Side-chain choices for a minibinder against a bacterial PF07102 family protein

A tryptophan at the very end of the chain marks the binding site on this target, a PF07102 family protein from bacteria. The site also includes loops and a helical face that mixes nonpolar and charged side chains.

Target sequence: MTNLRKEAKGRDCMVRVVGVCNGNPETVVLAHYRIGGLNGMGMKPDDIFGAWACERCHSAVDGRLKTEYTRDELRLAHCEGMIRTQQQLVNEGKIKW

Starting binder, 69 residues: QSEEEKQAKAAIEFLDEFEAIGAEGPISLKIAKKMLNVVNKYIDKVSRSFKDLFKNQGKNLEKAIKAKQ

In silico complex, binder last:
Amino acid sequence: MTNLRKEAKGRDCMVRVVGVCNGNPETVVLAHYRIGGLNGMGMKPDDIFGAWACERCHSAVDGRLKTEYTRDELRLAHCEGMIRTQQQLVNEGKIKW
Amino acid sequence: QSEEEKQAKAAIEFLDEFEAIGAEGPISLKIAKKMLNVVNKYIDKVSRSFKDLFKNQGKNLEKAIKAKQ
Repeated sequence: MTNLRKEAKGRDCMVRVVGVCNGNPETVVLAHYRIGGLNGMGMKPDDIFGAWACERCHSAVDGRLKTEYTRDELRLAHCEGMIRTQQQLVNEGKIKW
Repeated sequence: QSEEEKQAKAAIEFLDEFEAIGAEGPISLKIAKKMLNVVNKYIDKVSRSFKDLFKNQGKNLEKAIKAKQ
């Protein structure tokens, strides 16, 4: 079974917020797109709903980093990053659907 | 309104509905079916690149439904 969190290390940032993204693959983590984000402590979205995001893009989409972008623009960037990440993993045969 | 603006608006509407369903609770068969319906509702209203990626999201939801049966 593929460990999707471990798989994110060294990957390209897929969230790519212009003017925010540093593109540093060393900092890329699996940034979960929040589905059911009020599910209580210890309940996390499935790892398939994650995007490879560099530290700056991750902080921006989580609301920890102030940016020039609206909440909706950052939500869209995060969602697009998640979808790109899923497509790459499917292309590599590491997840199937 | 330009086509790009209409597509971005549709994507935001999709995200609003998608997140509202996700806030109902953890992924269950019921939640996964609702999410798949929303993906299918918007698949033709967003940009071409978003359409291609949304098909993959729909397949993810189908697998989650199957795993819960």

The complexes here are computer models, and every outcome is predicted rather than measured. All mutations are in the binder and are made on the working design, the best so far, which is initially the starting sequence.

How would you describe the impact of L61A on binding?

Result: Negative, by prediction. Binder L61, in helix 3, has no stable contact with the target, so contacts do not explain the loss. A large side chain here may support the binder's own fold.

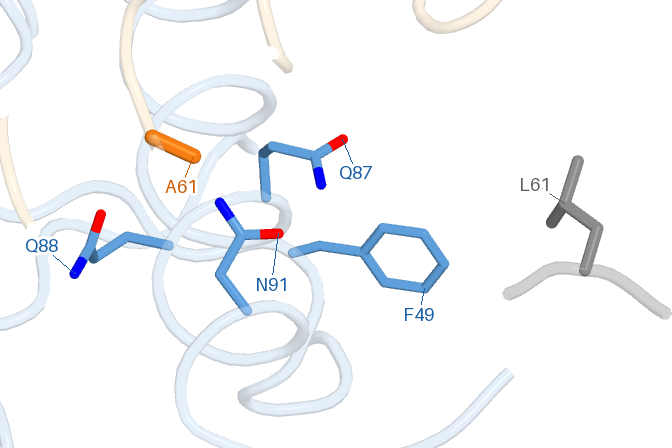
L61A is overlaid on the earlier pose, with the old side chain in gray, the new in orange, and target F49, Q87, Q88 and N91 in blue. Here and below, any dashes link polar atoms that lie close in one sampled model; the text follows the consensus of the predictions, so the two can differ.

Is G22R/Q57Y worth making?

Result: Probably not; binding is predicted to fall. Binder G22 in helix 1 grazes target G36, and binder Q57 in helix 3 rests against target F49. Larger residues may crowd these spots, but the variant cannot be placed reliably, and neither mutation is tested alone.

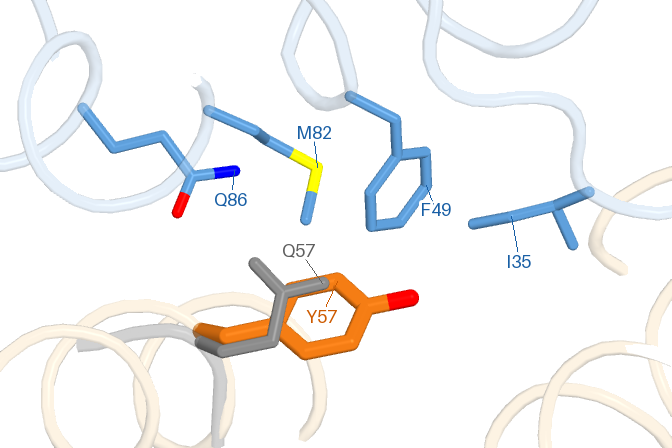
Q57Y is overlaid on the earlier pose near target I35, F49, M82 and Q86.

Does D16V retain less predicted affinity than the working design?

Result: Yes, it is expected to retain less. Binder D16 in helix 1 forms a salt bridge with target R75. Valine has no charge to offer and suits helices poorly, either of which could explain the drop.

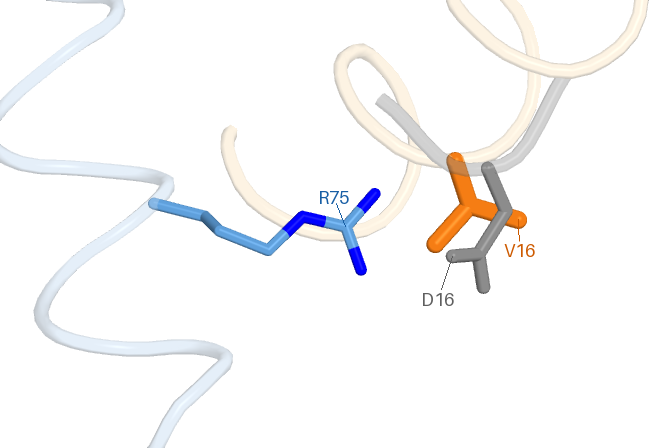
D16V is shown with target R75.

What impact does L53A have on binding?

Result: A negative one is predicted. Binder L53 in helix 3 lies against target I83, and alanine is probably too short to cover that nonpolar surface.

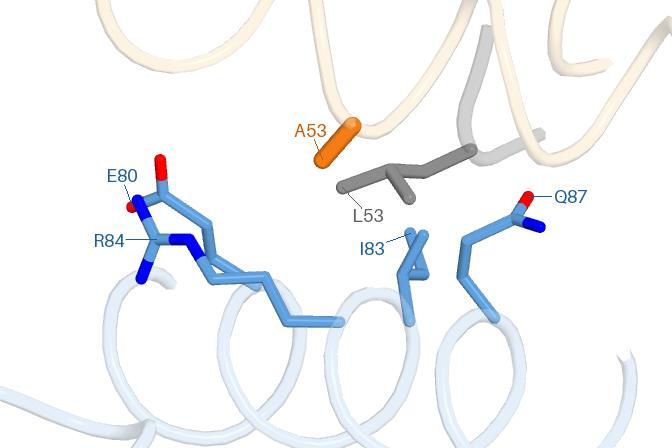
L53A is shown with target E80, I83, R84 and Q87.

Would E19W/N60F be worthwhile?

Result: Probably not; computed binding weakens. Binder E19 in helix 1 leans on and hydrogen-bonds to target Y33 while pairing with target R75. Binder N60 in helix 3 only brushes target I48. Tryptophan cannot keep the salt bridge, a plausible cost, though the phenylalanine may also contribute.

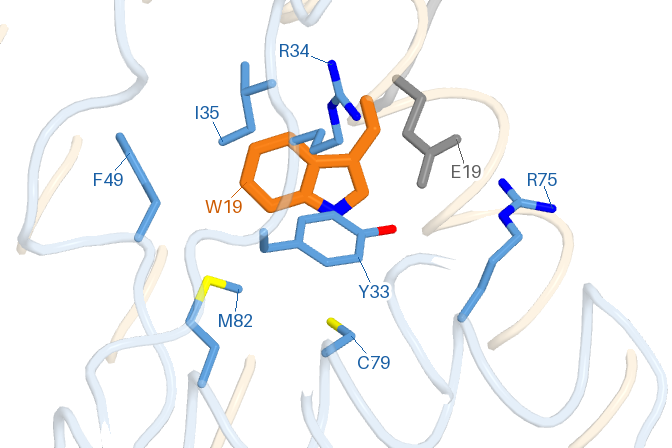
E19W is overlaid on the earlier pose near target Y33, I35 and R75.

Is L53R expected to hold less affinity than the working design?

Result: Yes, less is predicted. A charged side chain replaces the leucine that meets target I83. Since alanine also fares worse, this position seems to need nonpolar bulk.

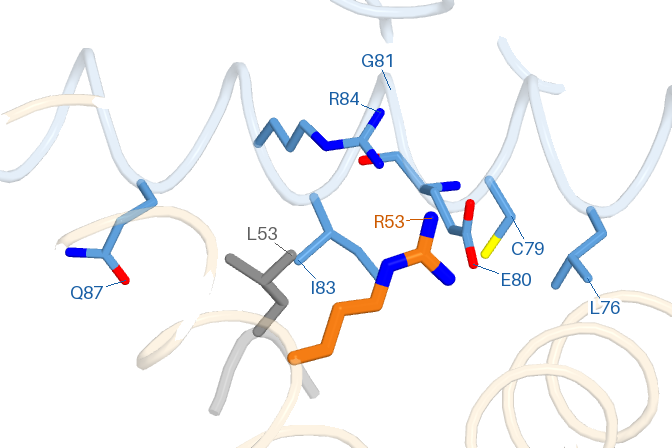
L53R is overlaid on the earlier pose near target E80, I83 and R84.

How does D16A/K63E affect binding?

Result: Negatively, according to the model. Binder D16 again gives up the charge that pairs with target R75, while binder K63 in helix 3 has no lasting contact to lose. This agrees with D16V, although the charge reversal could matter too.

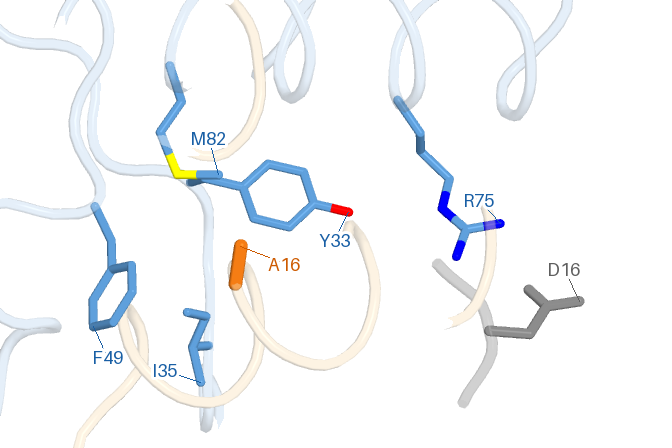
D16A is overlaid on the earlier pose near target Y33, I35 and R75.

Is there a case for M35F/N56D?

Result: Probably not; a decline in binding is predicted. Binder M35 in helix 2 has no settled target partner, whereas binder N56 in helix 3 touches target W97. A negative charge may sit badly against that ring, or phenylalanine may disturb the binder's core.

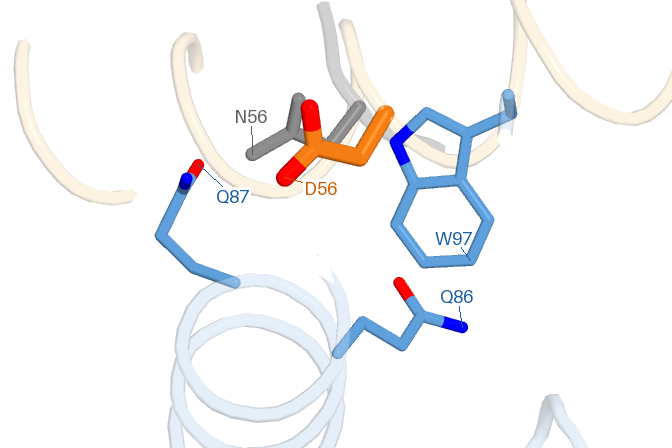
N56D is overlaid on the earlier pose near target Q86, Q87 and W97.

Does L15I have less modeled affinity than the working design?

Result: No, it is predicted to retain about the same. Binder L15 in helix 1 contacts target Y33 and C79. Isoleucine plausibly supplies similar nonpolar bulk, though the variant's placement is uncertain. Leucine stays.

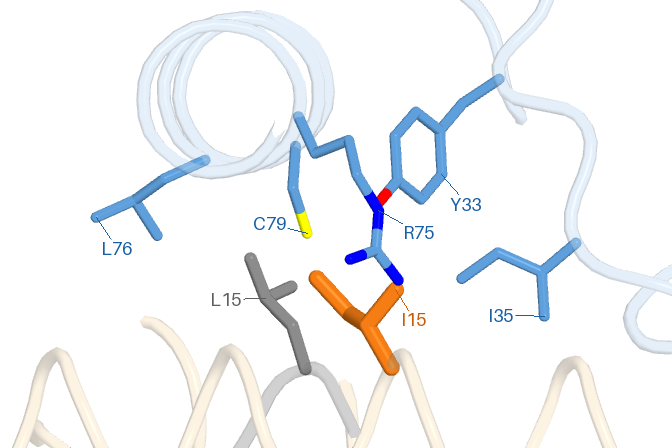
L15I is shown with target Y33, R75, L76 and C79.

How would you describe the effect of Q57R?

Result: Most likely negative, with weaker binding predicted. Binder Q57 sits against target F49, and the longer, charged arginine may be harder to bury there.

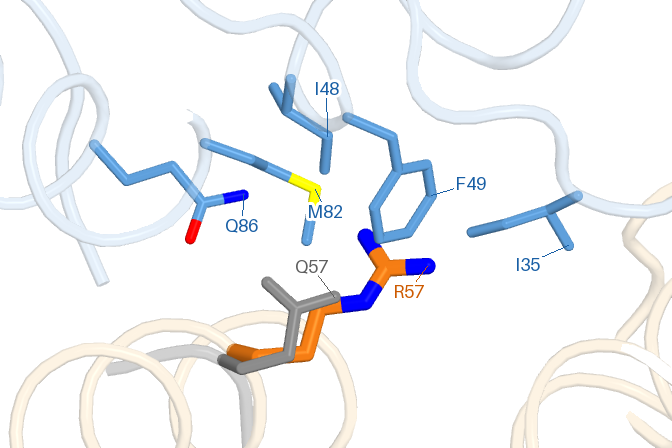
Q57R is overlaid on the earlier pose near target I48, F49, M82 and Q86.

Is L15K/L53F worth adopting?

Result: Probably not; binding is expected to drop. Lysine brings a charge to where binder L15 meets target Y33 and C79, and phenylalanine puts a rigid ring where binder L53 meets target I83. Either could be responsible.

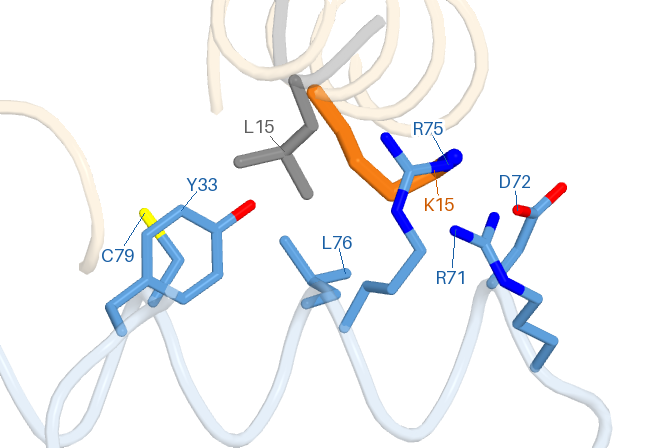
L15K is overlaid on the earlier pose near target Y33, R75, L76 and C79.

Does G25N/Q57P keep less predicted affinity than the working design?

Result: Yes, it is computed to keep less, so the starting sequence remains the working design. Binder G25 is a loop residue with no consistent target contact. Proline replaces the glutamine beside target F49 and may distort helix 3, while losing glycine may strain the loop.

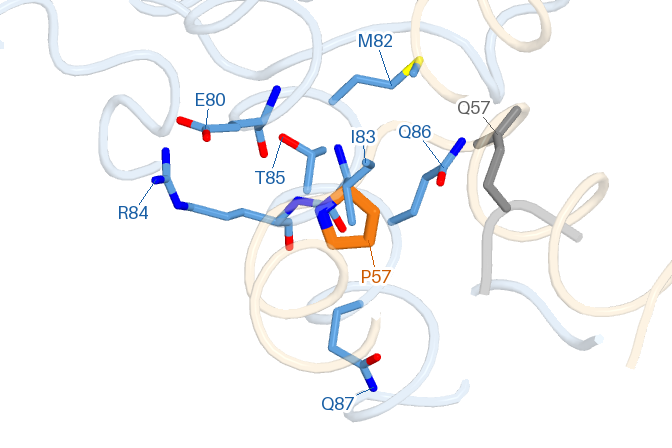
Q57P is overlaid on the earlier pose near target M82, I83 and Q86.

What is the impact of A8F/L61Y on binding?

Result: Strongly positive, by prediction, and this becomes the working design. Neither original residue engages the target consistently. Now binder F8 in helix 1 lies across target D72, E73 and L76, and binder Y61 in helix 3 meets target W97. The rings probably bury extra surface at both ends of the site, though their contributions cannot be separated.

The binder also shifts. Its A11, F18 and I27 pick up target L76, M82 and F49, respectively, while its L15, F50 and N56 let go of target Y33, I83 and W97.

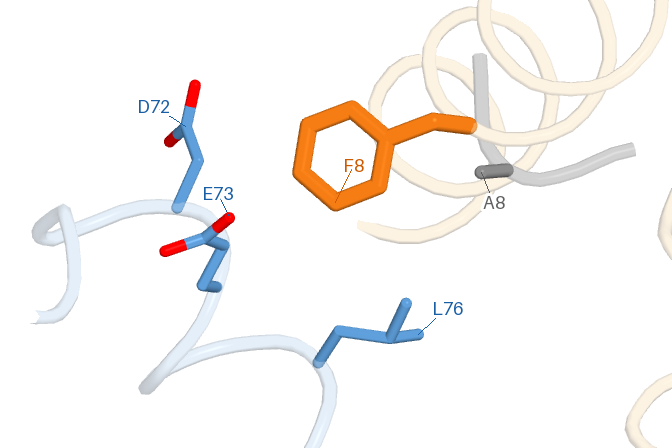
A8F is shown with target D72, E73 and L76.

Is I27L worth making?

Result: Probably, yes. A large gain in binding is predicted, and the mutation is carried forward. In the binder's loop, I27 touches target F49 and W97, whereas leucine keeps only the tryptophan contact. Elsewhere, binder F18 gains target Y33 and F49, binder E19 gains target I35, and binder Y61 leaves target W97. The two isomers differ in branching, so leucine's shape may let helix 1 settle more closely against the target.

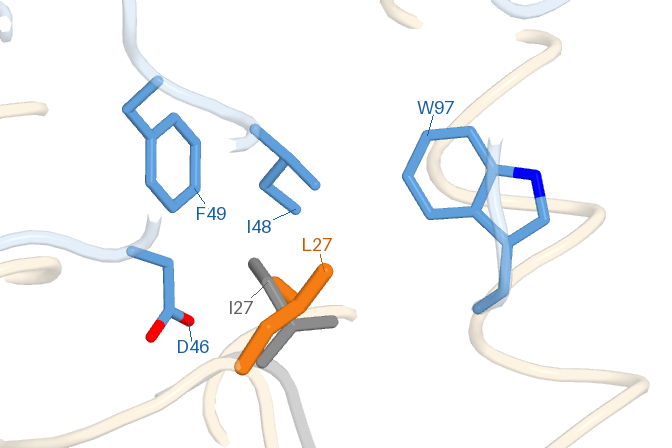
I27L is shown with target D46, I48, F49 and W97.

Does P26K/N56S retain less modeled affinity than the working design?

Result: Yes, far less is predicted, and the pair is dropped. Binder P26 in the loop skims target D46, and binder N56 by now rests on target Q87. Neither replacement holds a contact, and the binder sits differently on the target. The loss may come from a looser loop without proline, from serine's shorter reach, or both.

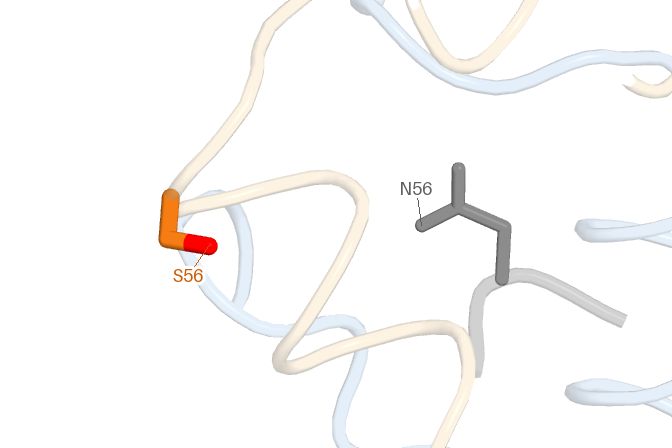
N56S is shown with the old binder overlaid on the new pose and no target residue near enough to draw.

How would you describe the impact of F54L/Q57L?

Result: Positive, the model suggests, and both helix 3 mutations are kept. Binder F54 has no regular target contact, while its replacement lightly touches target I83. Binder Q57, which in the working design contacts target I83 and hydrogen-bonds to target Q86, becomes a leucine that keeps only the I83 contact. Binder L53 gains target R84, binder F18 and M35 lose target F49, and binder E19 loses target I35. A more nonpolar cover for target I83 may outweigh these losses, but neither mutation can be credited alone.

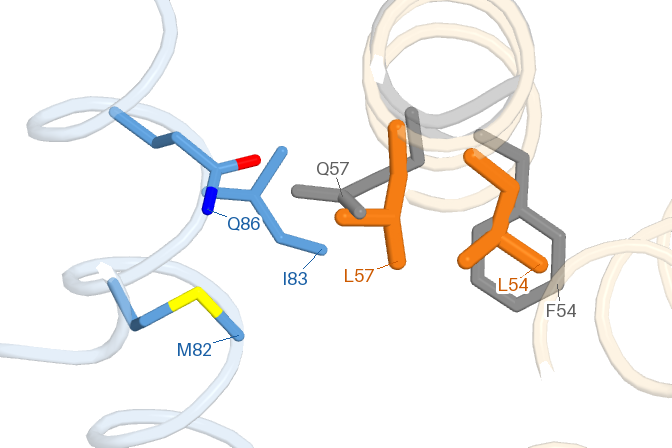
F54L/Q57L is shown with target M82, I83 and Q86.

The best design overall is A8F/I27L/F54L/Q57L/L61Y. It is predicted to bind far better than the start, and its interface is modeled with confidence.

Final sequence: QSEEEKQFKAAIEFLDEFEAIGAEGPLSLKIAKKMLNVVNKYIDKVSRSFKDLLKNLGKNYEKAIKAKQ

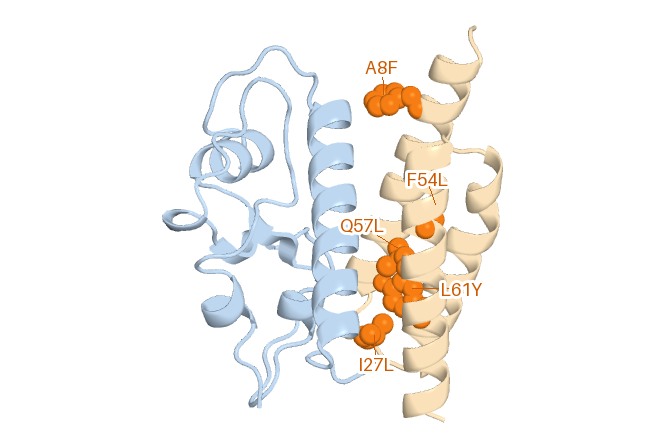
The whole final complex shows the target in pale blue, the binder in pale orange, and side chains that differ from the start as orange spheres.

What does this target want from a binder?

The predictions favor a broad nonpolar face with acidic residues beside it. On binder helix 1, D16 and E19 pair with target R75, and E19 also hydrogen-bonds to target Y33. An aromatic residue at binder position 8 and an aliphatic one at 15 cover target L76, while binder F18 meets target Y33, I35 and M82. On helix 3, binder F50 lies on target L76 and E80, leucines at 53 and 57 cover target I83, and binder Y61 ends up against target F49. Target W97 is surrounded by binder L27, N60, K63, A64 and A67, with leucine strongly preferred to isoleucine at 27.

The predictions disfavor swapping the acid at binder position 16 for valine, shrinking 53 or 61 to alanine, and putting arginine at 53 or 57. Paired mutations also caution against losing binder E19, charging position 15, placing proline in helix 3, or replacing binder P26 and N56 together. Apart from P26K/N56S, the lower-ranked variants yield no dependable complex, so the reasons for avoiding them are inferred from the contacts of the residues they replace.